# Mutating an antibody against an HTH arsR-type domain-containing protein

The target is a bacterial HTH arsR-type domain-containing protein, whose residues appear without a prefix: MFNELDPILNSPVRLAVMSILLTVKHAQFNDLLKETQTTQGNLSHQLKKLQEAGYVQIQKTFKNNYPLTIIHISETGKKAFEVYVENIKTYLHLNENNT

The starting antibody Fv has heavy (H:) and light (L:) chains, each numbered sequentially: VH: EVQLVQSGAEVKKPGSSVKVSCKASGGTFSNLDFSWVRQAPGQGLEWMGGILTKPGATNYAQKFQGRVTITADESTSTAYMELSSLRSEDTAVYYCAREDDIAWGPDSWGQGTLVTVSS VL: NFMLTQPHSVSESPGKTVTISCTRSSGDIVSYVVYWYQQRPGSAPTTVIYRGDERRSGVPDRFSGSIDSSSNSASLTISGLKTEDEADYYCQSYDNSSTDLVFGGGTKLTVL

Backbone model:
């Protein structure tokens, strides 16, 4: 039986963002842009979707008076990613009975 | 959407100060960040500084450091820009703008406030 | 710090296509979000393109933004030019090693 994959996380860019943030806890916008290799507009759009789902928090701040944007993973986002990982296991092991 | 309404035109003498207000409506004020941008007659747009309303952090353009003060008042949903030690070169239209919530740039603009500095 | 260089003016006939360039002097333009503003005479600026290529709500789809990493530039393209497009256009960006948000010098678009 194939469990539903979270539609918010079932996106290449959004999944990549969450995977990065699970490891580092927070990242700068321009670092995520480089790592995901997507456009400025697309990354911004995907981050808004993650924020609306409550999976990330977006923080504008100054570091040494320089503007920067930091994206933080939330506890809700961490839990959602863990559920996604459990559910995708069903898709990777087609003959297992995971009912 | 967020609407920004600025205070009216002002005529000031050299050496005085001006404080321009920017009242926001149509959003949660503590979630709004603001920039101030000016435009001298016949000239381009010039960033002056901004404020992150939560936590109240400010940053000012190098050109205006020491002369500009930007504040926000949640109880009245109003941002302010004060420019001191006015000179004739400060004659300009002053705009407030709501910052993009992700990146760094004006998203919505106020109507502008003309400040004229003359003897 | 960095500069954004725009042509001083461009002109084109109604119905044609125009492209306004915005070249960044240092740092990679792809790494920092670019915005485009339109300012008609006597009016406040309005945001037409934000986040490199995203049109703001209500902006006609004949306006488009693009980024070219090889020339380190952004472009605003307006197809099907109308007389109402006659305005000043500004690009704007930032980086993590400059205190200021930086505007380009502006481009006056004339529709003949």
């Amino acid at each position: 039986m194939f469990n539903e994959l979270d539609p918010i996380l079932n996106s290449p860019v959004r999944l990549a963002v969450m995977s990065i943030l699970l490891t580092v806890k927070h990242a700068q916008f321009n670092d995520l842009l480089k790592e995901t290799q997507t456009t400025q507009g697309n990354l911004s759009h995907q981050l808004k979707k993650l924020q609306e789902a409550g999976y990330v928090q977006i923080q504008k701040t100054f570091k040494n008076n320089y503007p920067l944007t930091i994206i933080h993973i939330s506890e809700t986002g961490k839990k959602a990613f863990e559920v996604y990982v459990e559910n995708i296991k069903t898709y990777l092991h087609l003959n297992e009975n995971n009912t | 959407e967020v609407q920004l309404v600025q205070s009216g035109a002002e005529v000031k003498k050299p050496g005085s100060s001006v404080k321009v207000s920017c009242k926001a409506s149509g959003g949660t004020f503590s979630n709004l960040d603001f920039s101030w941008v000016r435009q001298a007659p016949g000239q381009g747009l010039e960033w002056m500084g901004g404020i992150l309303t939560k936590p109240g952090a400010t940053n000012y353009a190098q050109k205006f450091q020491g002369r500009v003060t930007i504040t926000a008042d949640e109880s009245t949903s109003t941002a302010y820009m004060e420019l001191s030690s006015l000179r004739s070169e400060d004659t300009a239209v002053y705009y407030c703008a709501r910052e993009d919530d992700i990146a760094w740039g004006p998203d919505s603009w106020g109507q502008g406030t003309l400040v004229t500095v003359s003897s | 710090n960095f500069m954004l260089t725009q042509p001083h003016s461009v002109s084109e006939s109604p119905g044609k296509t125009v492209t306004i360039s915005c070249t960044r002097s240092s740092g990679d333009i792809v790494s920092y979000v670019v915005y485009w503003y339109q300012q008609r005479p006597g009016s406040a600026p309005t945001t037409v393109i934000y986040r490199g290529d995203e049109r703001r709500s209500g902006v006609p789809d004949r306006f488009s933004g693009s980024i070219d990493s090889s020339s380190n530039s952004a472009s605003l393209t307006i197809s099907g030019l109308k007389t109402e497009d006659e305005a000043d256009y500004y690009c704007q960006s930032y980086d993590n090693s400059s205190t200021d948000l930086v505007f380009g010098g502006g481009t006056k678009l004339t529709v003949l």

All structures and binding effects described here are computed predictions, not measurements.

## Design 1

H:Trp104 lies against Lys60, Thr61, Phe62, Pro67 and Leu68 and hydrogen-bonds to Thr69. L:Arg51 touches Ser44 and pairs backbones with Gly41. What is the net effect of H:p.Trp104Asn with L:p.Arg51His?

A large loss in predicted binding, with no reliable pose. Removing the broad aromatic ring is a plausible cause, but either mutation could be responsible.

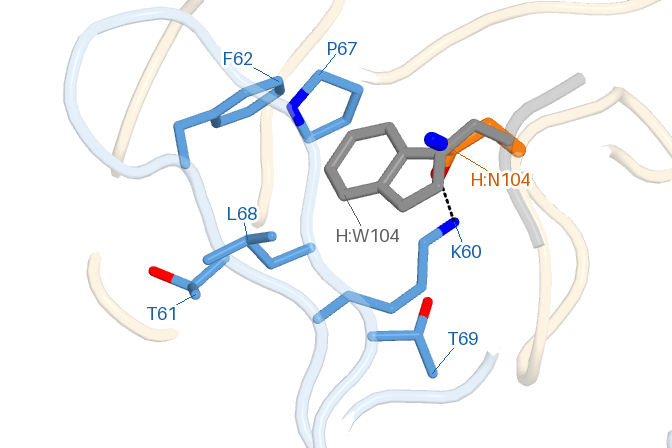
H:p.Trp104Asn beside Lys60, Phe62 and Pro67, with the old side chain gray, the new one orange and target residues blue. In every panel, a dashed line is a polar contact in that particular model; the text counts only contacts that most of the models share.

## Design 2

H:Ala57 touches Phe62, while H:Ile102 nestles among Phe29, Ser44, Lys48 and Ile58. With H:p.Ala57Phe and H:p.Ile102Asp, does the binder become less sticky?

Yes, it is predicted to be far less sticky, and its placement becomes uncertain. Aspartate may be costly to bury, or phenylalanine may crowd Phe62.

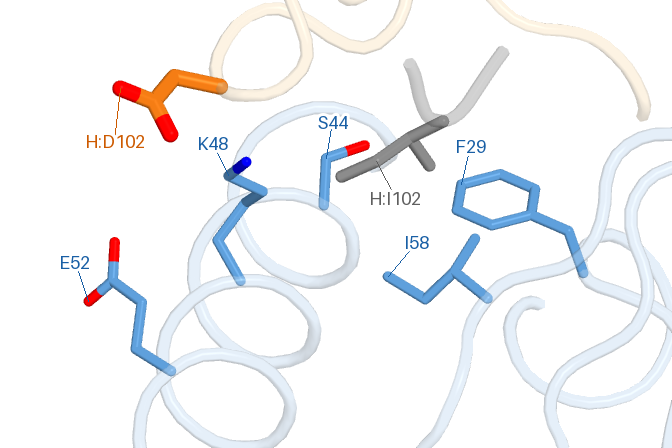
H:p.Ile102Asp, laid onto the earlier pose, among Phe29, Ser44, Lys48 and Ile58.

## Design 3

The backbones of L:Val34 and L:Arg51 hydrogen-bond to Gln40 and Gly41, respectively. Is there any binding penalty from L:p.Val34Lys with L:p.Arg51Pro?

Yes, a heavy predicted penalty, and no trustworthy complex emerges. Proline, which is rigid and lacks a backbone NH, may disrupt its loop, though lysine could also fit poorly.

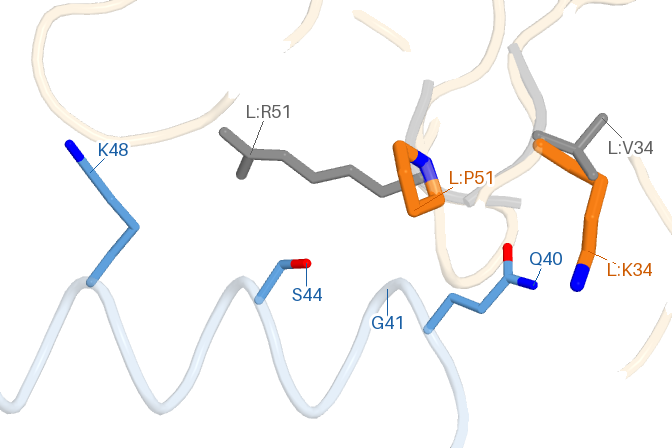
L:p.Arg51Pro and L:p.Val34Lys, laid onto the earlier pose, near Gln40, Gly41 and Ser44.

## Design 4

L:Ile29 bonds to Gln40 through its backbone, and L:Thr99 rests on Asn65 and Tyr66. Does L:p.Ile29Tyr with L:p.Thr99Ala favour or disfavour binding?

It disfavours predicted binding. Both new residues only graze the target, and L:Val30 and L:Asn96 lose their hydrogen bonds to it, suggesting that both loops shift.

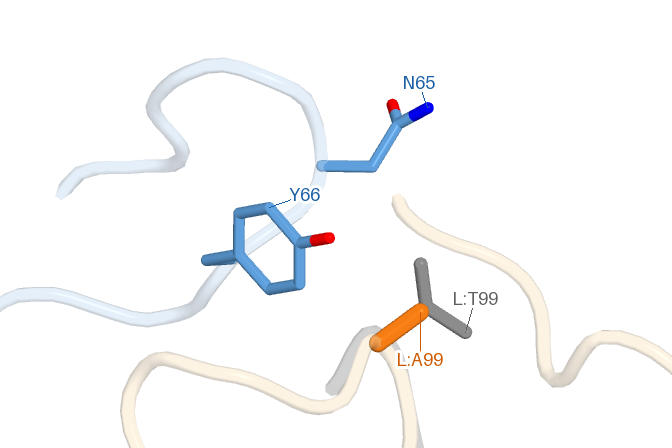
L:p.Thr99Ala beside Asn65 and Tyr66.

## Design 5

The L:Tyr32 backbone bonds to Gln40, while L:Ser98 skims Tyr66 and Pro67. Would L:p.Tyr32Arg with L:p.Ser98Asp be worth keeping?

No, predicted binding declines. The backbone bond survives, L:Asp98 stays peripheral and contacts even appear elsewhere, so the contacts do not explain the decline.

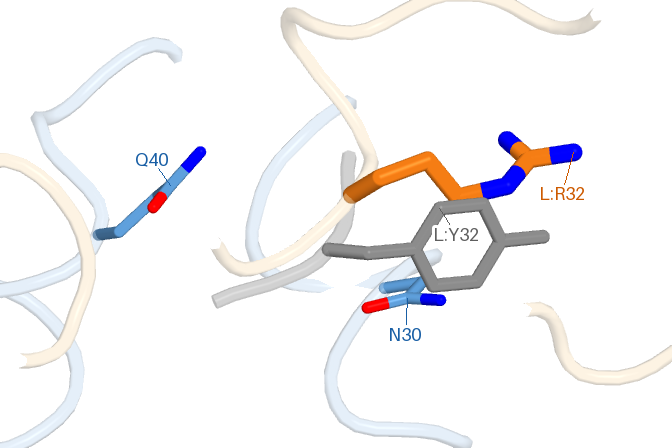
L:p.Tyr32Arg beside Asn30 and Gln40.

## Design 6

H:Trp104 spans the strands around Phe62 and Pro67. L:Asn96 touches Leu68 and hydrogen-bonds to Asn30 and the Pro67 backbone. What is the net effect of H:p.Trp104Phe with L:p.Asn96Ser?

Essentially none is predicted, so the start remains the working design. H:Phe104 keeps most of the packing without the Thr69 bond, L:Ser96 keeps only the Pro67 bond, and H:Asp33 gains a salt bridge to Lys60. A smaller aromatic ring apparently suffices.

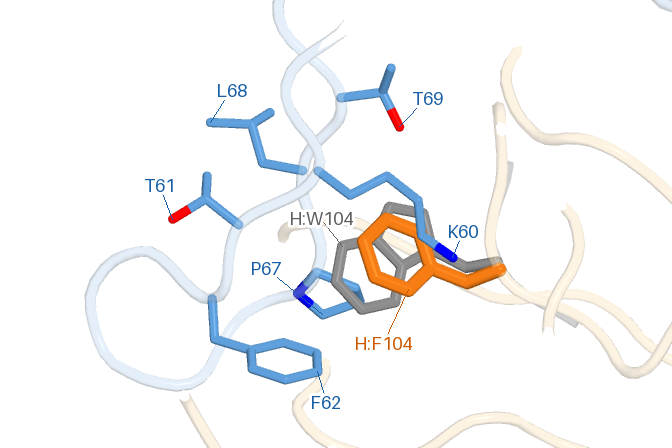
H:p.Trp104Phe among Lys60, Phe62, Pro67 and Thr69.

## Design 7

L:Ser31 only brushes Asn30, Leu33 and Gln40. With L:p.Ser31Leu, does the binder become less sticky?

No, it is predicted to be stickier, and this becomes the working design. L:Leu31 settles against the target's Leu33 and Lys34, probably covering nonpolar helix surface that serine cannot reach.

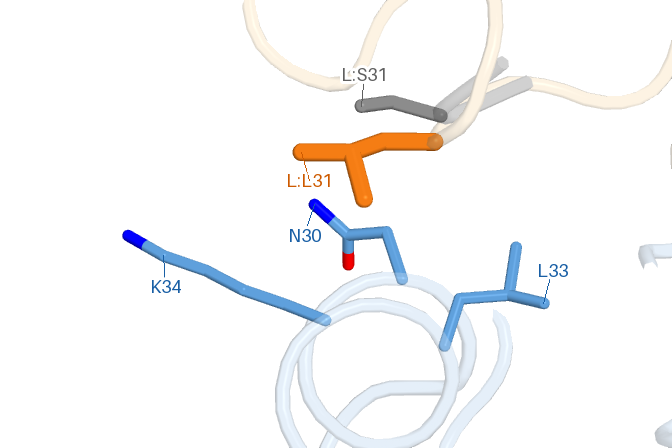
L:p.Ser31Leu beside Asn30, Leu33 and Lys34.

## Design 8

H:Asn59 contacts Phe62 and Asn65, bonding to the latter's backbone, while L:Ser98 hardly reaches the target. Is there any penalty from H:p.Asn59His with L:p.Ser98Arg?

No real penalty or bonus is predicted, and neither mutation is kept. H:Asn59's contacts with Asn65 give way to histidine packing against Pro67, L:Arg98 stays peripheral, and L:Thr99 loses its packing. The new contact may offset the losses.

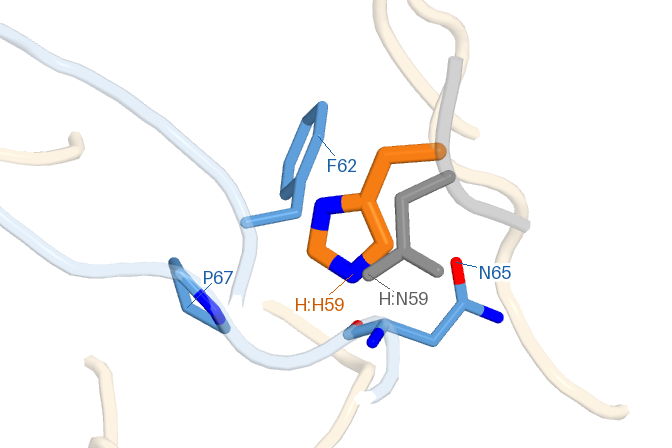
H:p.Asn59His near Phe62, Asn65 and Pro67.

## Design 9

L:Tyr32 now leans on Asn30 and hydrogen-bonds to it, while L:Ser98 grazes Asn65, Tyr66 and Pro67. Does L:p.Tyr32Phe with L:p.Ser98Met favour or disfavour binding?

It disfavours binding in the model. L:Phe32 retains the backbone bond to Gln40 but loses Asn30, and L:Met98 makes little contact. The missing hydroxyl may matter, though its effect is not isolated.

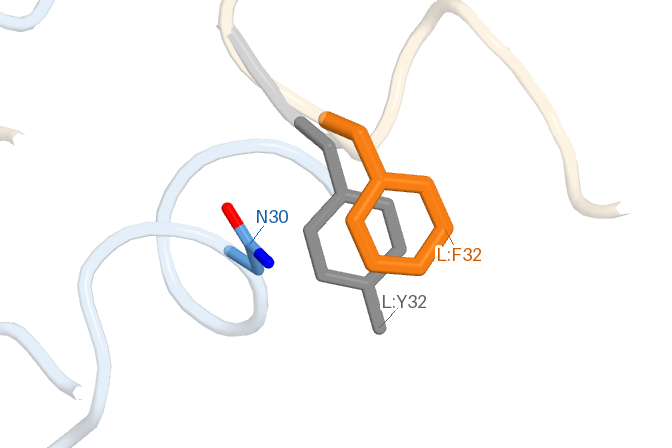
L:p.Tyr32Phe beside Asn30.

## Design 10

L:Val30 and L:Gly52 both hold Gln40 through backbone hydrogen bonds. Would L:p.Val30Thr with L:p.Gly52Thr be worth adopting?

No, computed binding weakens. L:Thr30 keeps its bond and L:Thr52 both touches and bonds to Gln40, but L:Val34 loses its bond there and L:Tyr32 loses its Asn30 packing. Added bulk may disturb the fit around Gln40.

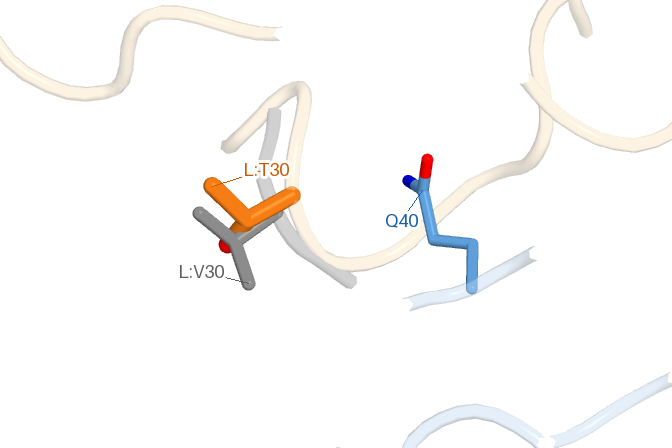
L:p.Val30Thr beside Gln40.

## Design 11

L:Val33 sits against Phe29 and Gln40. What is the net effect of L:p.Val33Leu?

A net loss in predicted binding. Leucine touches the same residues, so the contacts offer no explanation.

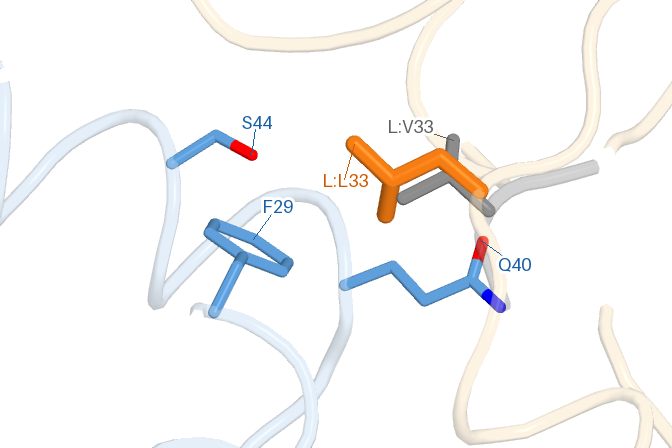
L:p.Val33Leu near Phe29, Gln40 and Ser44.

## Design 12

The H:Ala103 backbone bonds to Lys60, and H:Trp104 covers the adjoining strands, bonding to Thr69. With H:p.Ala103Gly and H:p.Trp104Phe, does the binder become less sticky?

No, it is modelled as stickier, and both mutations enter the working design. H:Gly103 keeps the bond and H:Phe104 covers Lys60, Phe62, Pro67 and Leu68, although H:Ala57 leaves Phe62 and L:Val33 leaves Gln40. Glycine's flexibility might help seat the ring, but Design 6 pairs phenylalanine with a different mutation, so the credit cannot be divided.

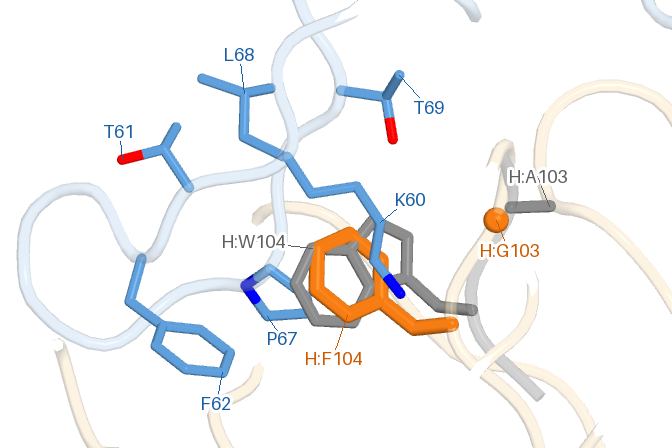
H:p.Trp104Phe and H:p.Ala103Gly near Lys60, Phe62, Pro67 and Leu68.

## Design 13

L:Gly52 still meets Gln40 with its backbone. Is there any penalty from L:p.Gly52Thr alone?

Yes, a large one is predicted. Threonine hydrogen-bonds to Gln40, but L:Val34 again loses its own bond. This position probably needs glycine's small size or backbone freedom.

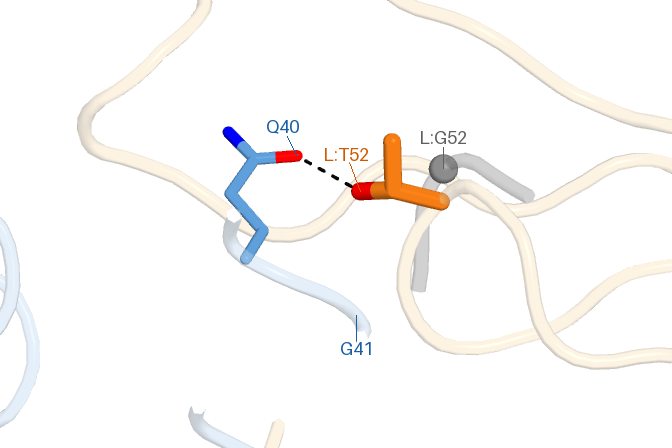
L:p.Gly52Thr beside Gln40 and Gly41.

## Design 14

L:Ile29 now only grazes Gln40, to which L:Gly52 bonds. Does L:p.Ile29Tyr with L:p.Gly52Thr favour or disfavour binding?

It strongly disfavours predicted binding. L:Tyr29 finds no lasting contact. L:Thr52 engages Gln40, but L:Val30 loses Gln40, L:Leu31 loses Lys34 and L:Val33 loses Phe29. Given Design 13, threonine alone could account for the drop.

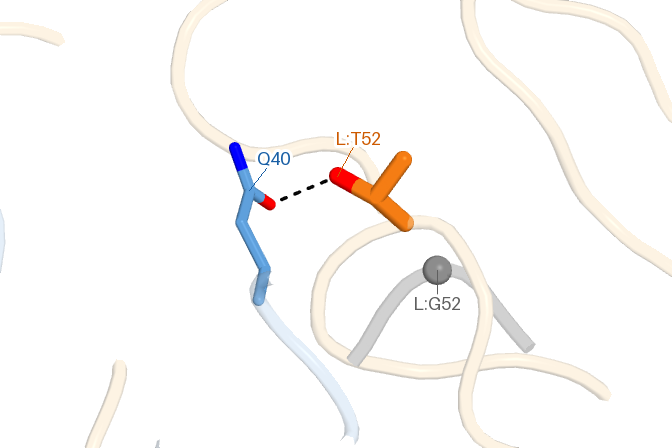
L:p.Gly52Thr beside Gln40.

## Design 15

H:Phe104 covers Lys60, Phe62, Pro67 and Leu68, while L:Gly52 bonds to Gln40. Would H:p.Phe104Met with L:p.Gly52Asn be worth keeping?

No, predicted binding falls steeply, leaving no dependable pose. Losing the flat ring, replacing the glycine, or both may be responsible.

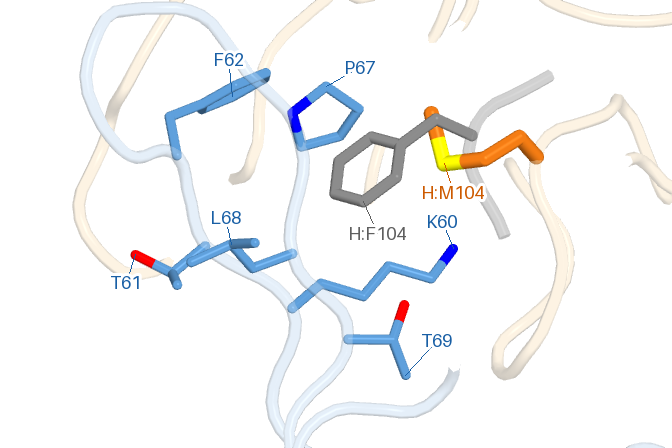
H:p.Phe104Met among Lys60, Phe62, Pro67 and Leu68.

## Design 16

L:Tyr94 rests against Pro67. What is the net effect of L:p.Tyr94Val?

A large computed loss in binding. Valine still reaches Pro67 and L:Asp53 gains bonds to Thr39 and Gly41, but H:Asn59 loses Asn65 and L:Tyr32 loses its Asn30 packing. The ring of L:Tyr94 may brace the surrounding loops.

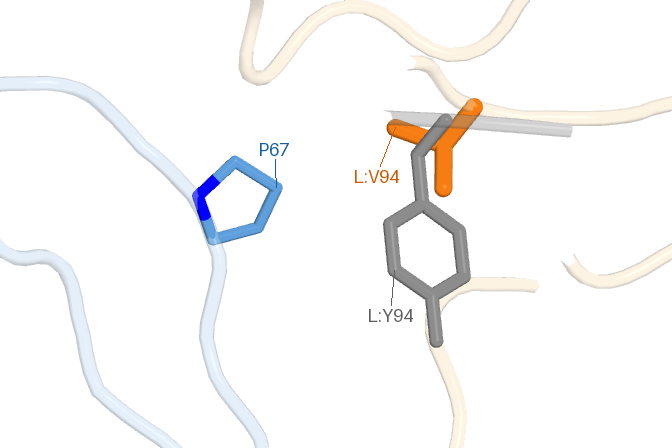
L:p.Tyr94Val beside Pro67.

## Design 17

L:Val33 now contacts only Phe29, and L:Asp95 brushes Pro67. Is there any penalty from L:p.Val33Leu with L:p.Asp95Ser?

None; the prediction is a bonus, and both mutations join the working design. L:Leu33 reaches Phe29 and Gln40, L:Ser95 remains marginal, and L:Glu54 gains contact with Gly41. Since leucine alone fares worse in Design 11, the gain may come from serine, from the pairing, or from restoring the Gln40 contact lost in Design 12.

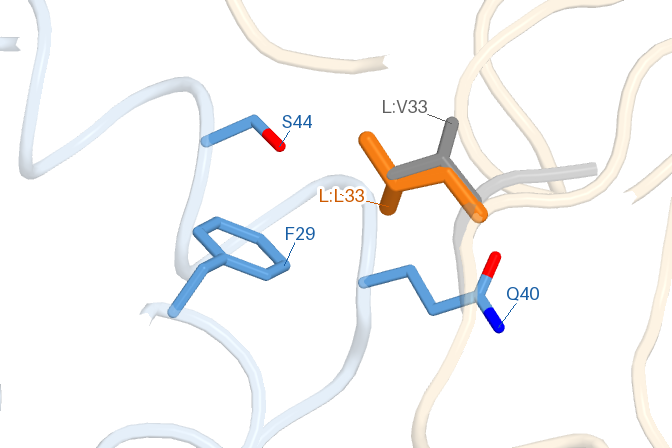
L:p.Val33Leu near Phe29, Gln40 and Ser44.

## What this target wants from a binder

Design 17 is the best overall, with far better predicted binding than the start. It carries H:p.Ala103Gly, H:p.Trp104Phe, L:p.Ser31Leu, L:p.Val33Leu and L:p.Asp95Ser.

Its sequence is: VH: EVQLVQSGAEVKKPGSSVKVSCKASGGTFSNLDFSWVRQAPGQGLEWMGGILTKPGATNYAQKFQGRVTITADESTSTAYMELSSLRSEDTAVYYCAREDDIGFGPDSWGQGTLVTVSS VL: NFMLTQPHSVSESPGKTVTISCTRSSGDIVLYLVYWYQQRPGSAPTTVIYRGDERRSGVPDRFSGSIDSSSNSASLTISGLKTEDEADYYCQSYSNSSTDLVFGGGTKLTVL

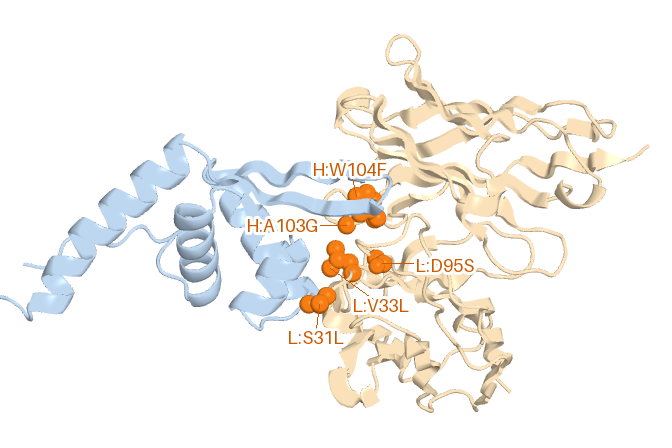
The final complex, with the target pale blue, the binder pale orange and side chains that differ from the start as orange spheres.

Over the target's strands, the predictions favour aromatic rings: H:Phe104, paired with H:Gly103, against Phe62 and Pro67, and L:Tyr94 against Pro67. Nonpolar H:Ile102 lies against Phe29. Acidic side chains meet the lysines, with H:Asp33 and H:Glu99 at Lys60 and H:Asp101 at Lys48, though no mutation tests these bridges.

On the helices, the predictions favour nonpolar L:Leu31 against Lys34 and an undisturbed set of light-chain backbone bonds around Gln40, including that of L:Gly52. The value of L:Leu33 appears to depend on its context.

The predictions argue most clearly against threonine in place of L:Gly52 and valine in place of L:Tyr94. Paired mutations also suggest avoiding a charge in place of H:Ile102, a nonaromatic residue in place of H:Phe104, and replacement of L:Tyr32 or L:Arg51.